Fitting a nanobody to a helical surface of a Chelativorans DUF982 protein

An exposed helical surface sets a binder two chemical tasks at once. Nonpolar side chains need a close-fitting cover, while charged groups beside them need partners to replace the water they lose. This site, on a DUF982 domain-containing protein from an unclassified Chelativorans, placed aromatic rings and glutamates side by side, and the binder was a 126-residue nanobody. All structures and effects on binding described here were computational calls, based on how a prediction model scored the interface, and none was measured.

Target sequence: MNEEQSVQSCFETPVRVAARPGKVREIASPQQAFDFLRTCPVQEGPIYESALEACFTATYDDTAVEDAWRGLKAFAKAHGFLA

Starting nanobody: QVQLVESGGGLVQAGGSLRLSCAASGRTISSYNIGWFRQAQGKEREFVATIYRNDGSTYYTNSVKGRFTISRDDATNTVYLQMNSLKPEDTAIYYCAASPGKRISGPYRVGPYMYWGQGTQVTVSS

Residues are numbered sequentially along each chain, without an antibody numbering scheme. In the starting model, the nanobody's Q1 and the CDR1 residues R27 and Y32 met the target's acidic pair, E49 and E53. From CDR3, P100, M114 and Y115 lay along target L52, E53 and F56, and R103 touched target T63. Each round made one edit to the nanobody, always in the best design so far.

1. M114L changed a CDR3 methionine that rested against target L52, E53 and F56. The variant was predicted to bind better and became the best design so far. Leucine kept E53 and F56 but exchanged L52 for F34. Its shorter, forked side chain probably suited the space by the two phenylalanine rings, with less flexibility to lose on binding.

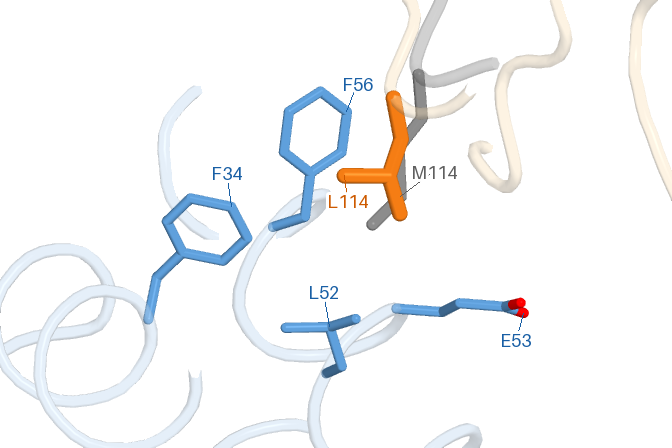
M114L beside target F34, L52, E53 and F56, with the old side chain in gray, the new one in orange and target residues in blue. These views use one predicted model apiece and draw its polar contacts as dashes; the text follows the consensus of the predictions, so the two can differ.

2. G111R added a long, charged side chain to CDR3 where glycine had made no lasting contact. This design was superior by the score, and the edit was kept. Arginine hydrogen-bonded to the backbone of target T59 and lay against Y60. Elsewhere, the nanobody's S99 gained a hydrogen bond to Y60, while its P112 left target F56. The gain plausibly came from engaging this end of the helix more fully.

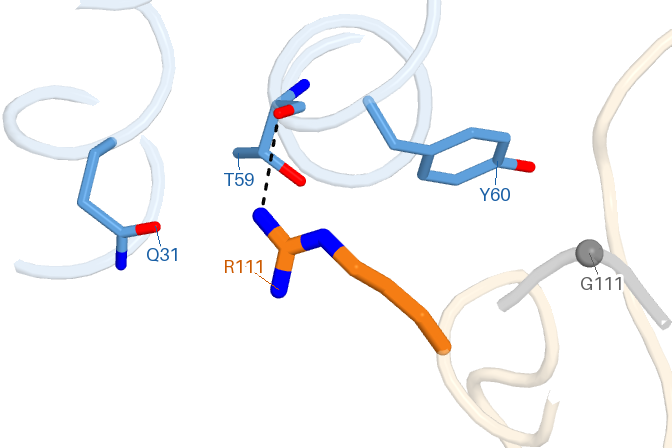
G111R with target Q31, T59 and Y60, the old binder laid onto the new pose.

3. Y113I replaced a CDR3 tyrosine that only grazed target F56. Predicted binding was far worse, and the tyrosine stayed. The variant could not be placed on the target with confidence. So slight a contact does not explain so large a loss, and the tyrosine may instead have supported the shape of the loop.

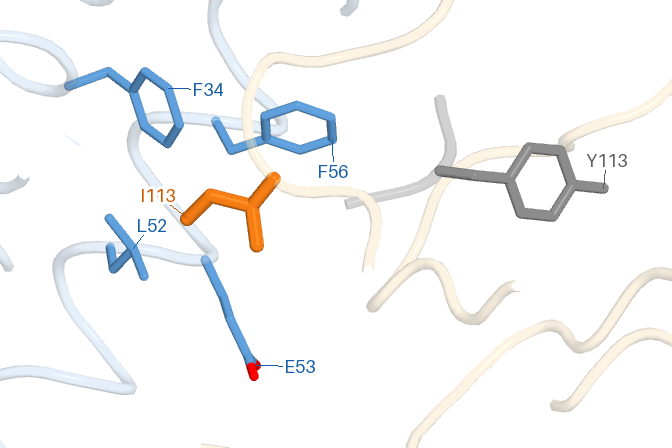
Y113I with target F34, L52, E53 and F56, the variant laid onto the earlier design's pose.

4. R111K exchanged one positive side chain for another at the position that bonded to the target's T59 backbone and touched Y60. The score was about the same, so arginine was retained. Lysine still lay against Y60, but the T59 bond disappeared, as did the bond from nanobody S99 to Y60. Those bonds therefore seemed dispensable here, and what the two residues shared, a long chain against the ring and a positive charge, may have mattered more.

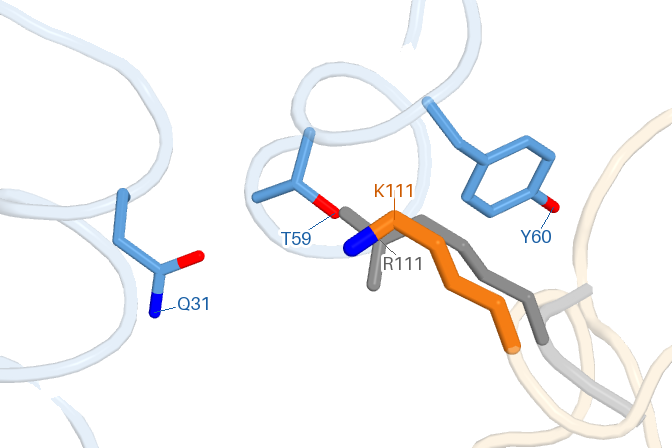
R111K with target Q31, T59 and Y60.

5. R27Y put an aromatic residue in place of the CDR1 arginine that formed salt bridges with target E49 and E53. The result was inferior by the score and was dropped. Tyrosine found no stable contact, and the nanobody's Q1 no longer packed against E49. A neutral ring presumably could not replace a positive group shared between two carboxylates.

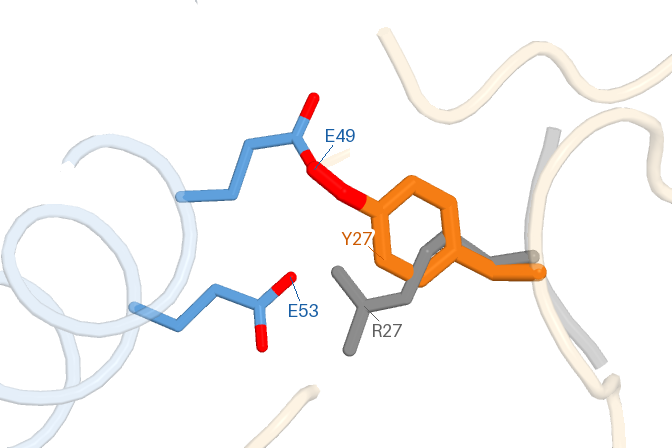
R27Y with target E49 and E53.

6. S99R enlarged the small CDR3 residue that hydrogen-bonded to target Y60. The variant was predicted to bind worse, and serine remained. Arginine bonded to target T59, including its backbone, but the nanobody sat in a different pose. The long side chain may not have fitted the earlier arrangement, and its new bonds apparently did not make up for the move.

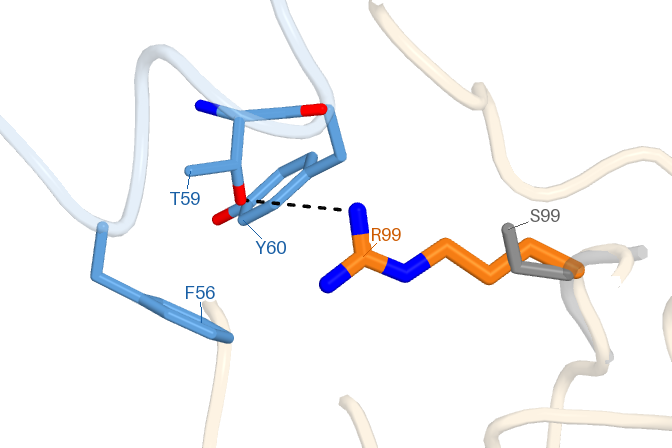
S99R with target F56, T59 and Y60, the old binder laid onto the new pose.

7. Y115K altered the CDR3 tyrosine that both hydrogen-bonded to target E53 and lay against it. By the score this design was far inferior, and it was set aside. Lysine made no persistent contact, although its charge complemented the glutamate. The position seemed to depend on geometry, with a rigid ring covering the side chain and holding a hydroxyl where it could bond.

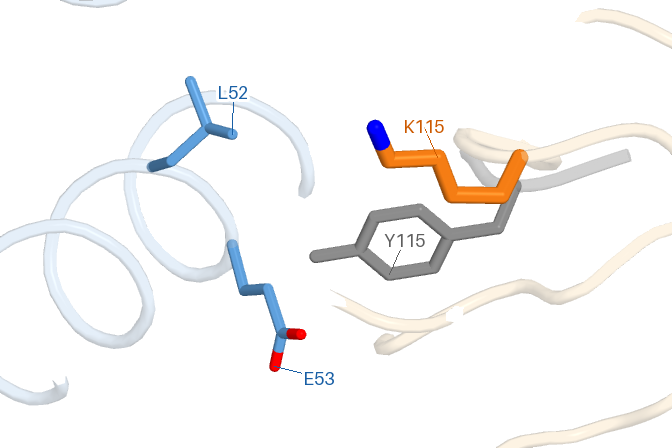
Y115K with target L52 and E53.

8. P112V replaced a CDR3 proline that by then rested on target Y60. Predicted binding improved, and valine joined L114 and R111 in the best design so far. It rested on the same tyrosine, so the contacts alone do not account for the gain. Valine may have fitted the ring more closely, or eased the backbone constraint of proline while keeping a compact nonpolar surface.

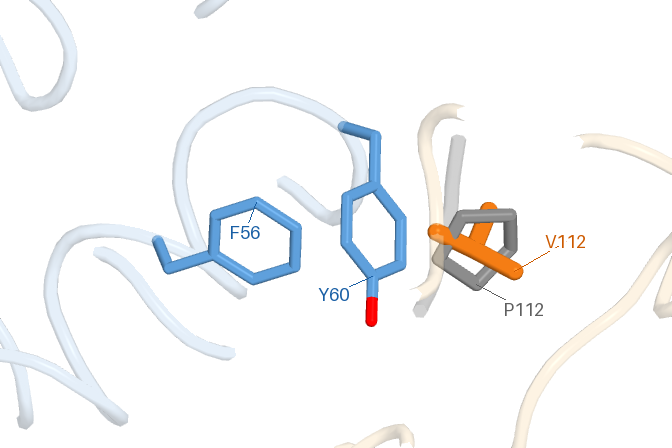
P112V with target F56 and Y60.

9. V112W put a much larger side chain at that contact with target Y60. It proved inferior by the score, and valine was kept. Tryptophan both packed against Y60 and hydrogen-bonded to it, but the neighboring nanobody residue R111 lost its bond to the T59 backbone. Since that bond had seemed dispensable in round 4, its loss was perhaps a sign that the bulky ring had displaced the loop.

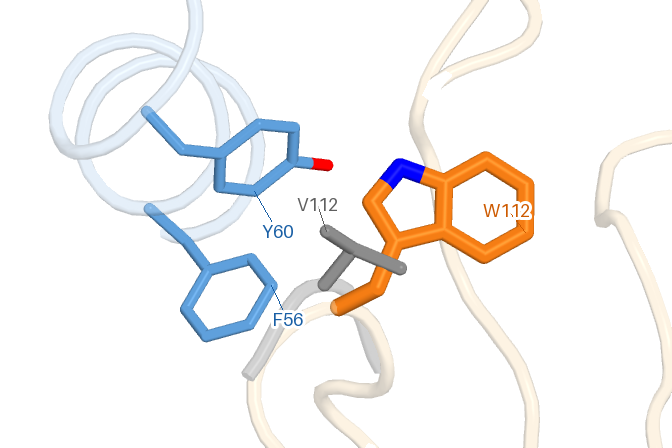
V112W with target F56 and Y60.

10. V110P restricted the CDR3 backbone at a valine with no regular target contact. The prediction hardly moved, and the edit was not adopted. Proline also stayed clear of the target, suggesting that the loop could accept a rigid residue here without benefiting from it.

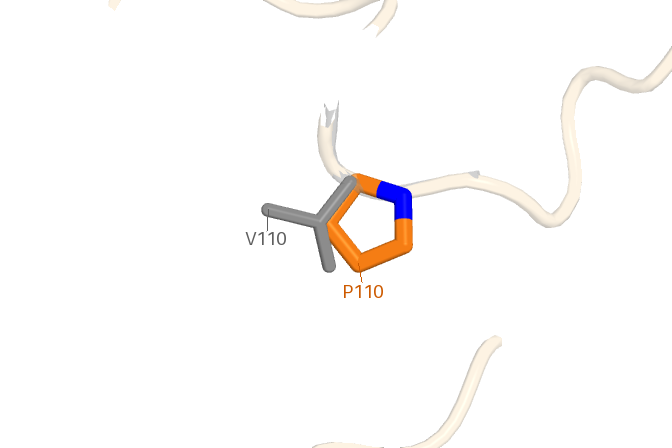
V110P, with no target residue close enough to be drawn.

11. Y108D exchanged a CDR3 tyrosine, also without a lasting contact, for a small acidic residue. The two designs were about level by the score, so tyrosine stayed. Aspartate gained no partner. Its charge was probably too far from the target's glutamates to repel them appreciably.

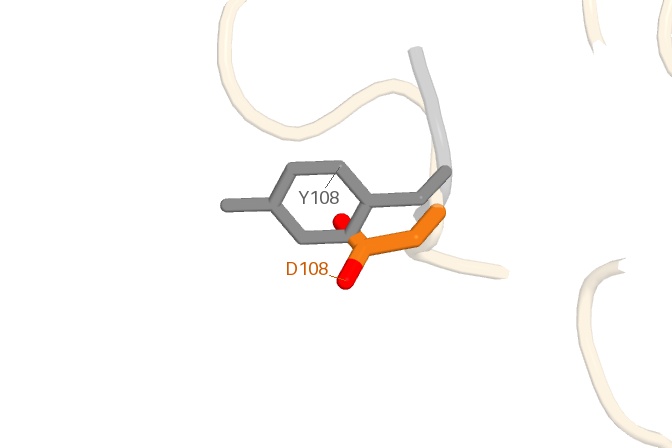
Y108D, with no target residue near enough to show.

12. L114I moved the branch point of the side chain that lay against target F34, E53 and F56. This isomer was predicted to bind worse and was not carried forward. Isoleucine touched L52, E53 and F56, as the original methionine had, and lost F34. Of these residues only leucine reached F34, and it fared best, which suggested that shape counted for more than nonpolar character alone.

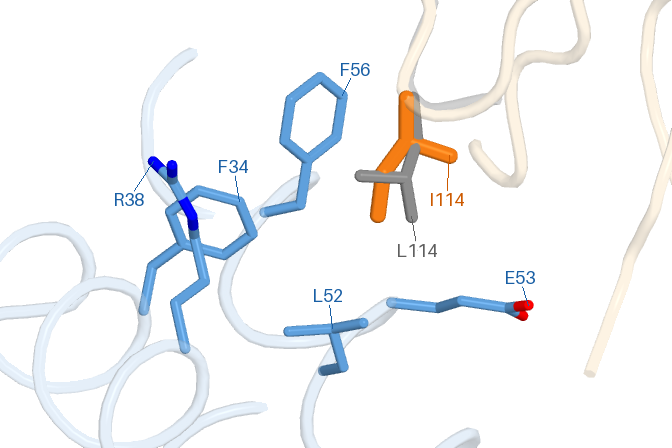
L114I with target F34, R38, L52, E53 and F56.

13. P107V removed a CDR3 proline that had no steady hold on the target. Predicted binding was essentially unchanged, and proline was left in place. Valine made no contact either. Unlike at position 112, there was apparently no target surface within reach to reward this exchange.

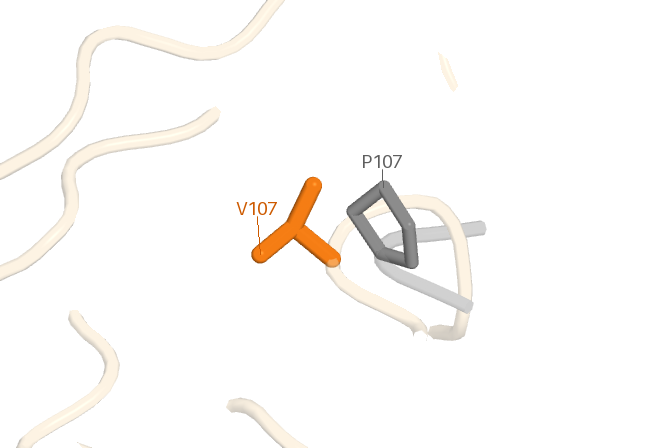
P107V, with no target residue close enough to appear.

14. Y113V placed a small branched residue at the tyrosine that brushed target F56. The score marked the variant as inferior, and it was discarded. Valine brushed F56 too, leaving the loss unexplained by contacts. As with isoleucine, a residue branched next to the backbone may have supported the loop less well than tyrosine.

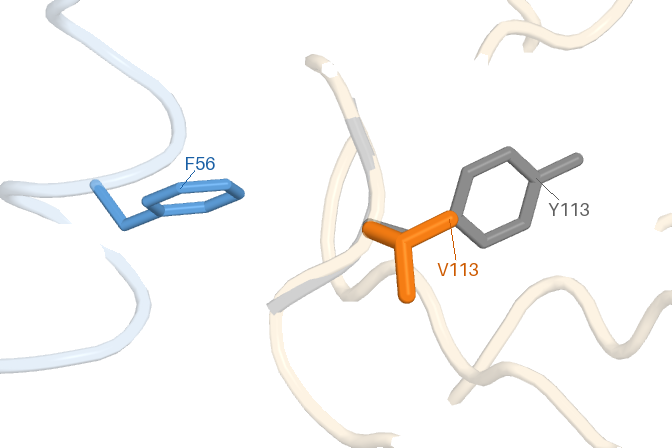
Y113V with target F56.

15. V112G removed the side chain that packed against target Y60. The design was predicted to bind worse, so valine again remained. Glycine formed a backbone hydrogen bond to Y60, but the packing was gone and the loop was probably looser. Together with proline and tryptophan, this pointed to a preference for a modest nonpolar side chain on an ordinary backbone.

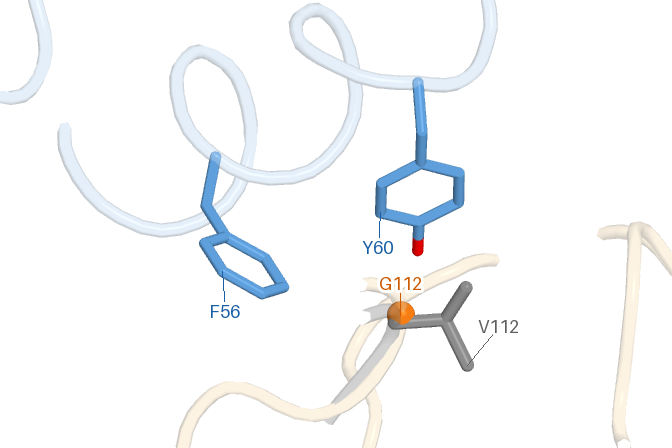
V112G with target F56 and Y60.

16. S99F offered target Y60 an aromatic neighbor in place of the serine that hydrogen-bonded to it. This was inferior by the score and was not kept. Phenylalanine made only glancing contact with Y60, and the nanobody's P100 lost its packing on target F56. Like arginine, it seemed too large to sit here without disturbing the surrounding interface.

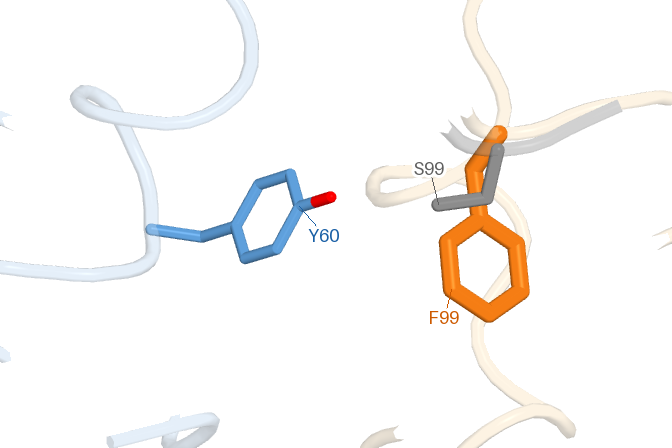
S99F with target Y60.

17. Y113T introduced a small polar residue where tyrosine lightly touched target F56. The prediction was far worse, and tyrosine was retained. No reliable pose emerged, so supplying a hydroxyl was not enough. All three replacements at this position lacked a ring and branched at the beta carbon, and either feature might have upset the loop.

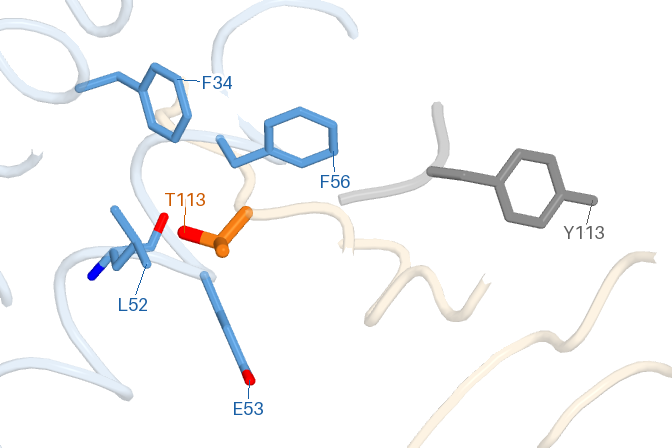
Y113T with target F34, L52, E53 and F56, the variant laid onto the earlier design's pose.

The best design overall came from round 8 and carried G111R/P112V/M114L. It was predicted to bind far better than the starting nanobody, and its interface was modelled with confidence.

Final nanobody: QVQLVESGGGLVQAGGSLRLSCAASGRTISSYNIGWFRQAQGKEREFVATIYRNDGSTYYTNSVKGRFTISRDDATNTVYLQMNSLKPEDTAIYYCAASPGKRISGPYRVRVYLYWGQGTQVTVSS

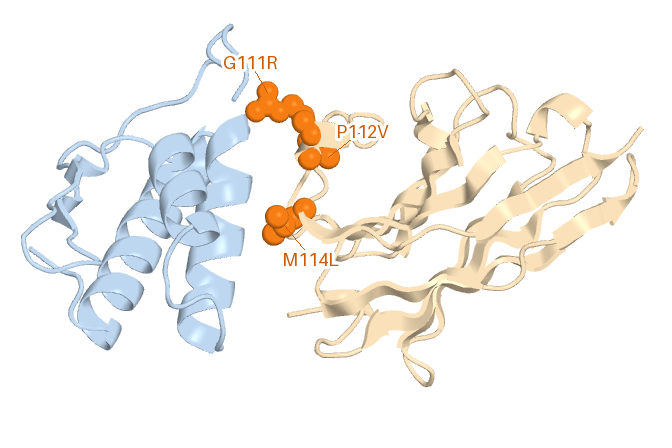
The final complex, with the target in pale blue, the binder in pale orange and the side chains that differ from the start as orange spheres.

The predictions favored a binder that served both the acidic and the aromatic parts of this site. Target E49 and E53 were best met by arginine at nanobody position 27 and tyrosine at 115, accompanied by Q1 and Y32, which were never varied. Target F34 and F56 favored leucine at 114, with the unvaried P100 also covering F56. Around target T59 and Y60, the preferred arrangement was a small serine at 99, a compact valine at 112 and a long positive side chain, arginine or lysine, at 111.

The predictions argued against removing the charge at 27, trading the ring at 115 for lysine, adding bulk at 99, and using either tryptophan or glycine at 112. They also disfavored beta-branched residues at 114 and at 113, where tyrosine mattered despite its slight contact. Positions 107, 108 and 110 each tolerated the one edit tried, without gain. Across the site, a close fit of side chain to surface appeared to count for more than an additional hydrogen bond.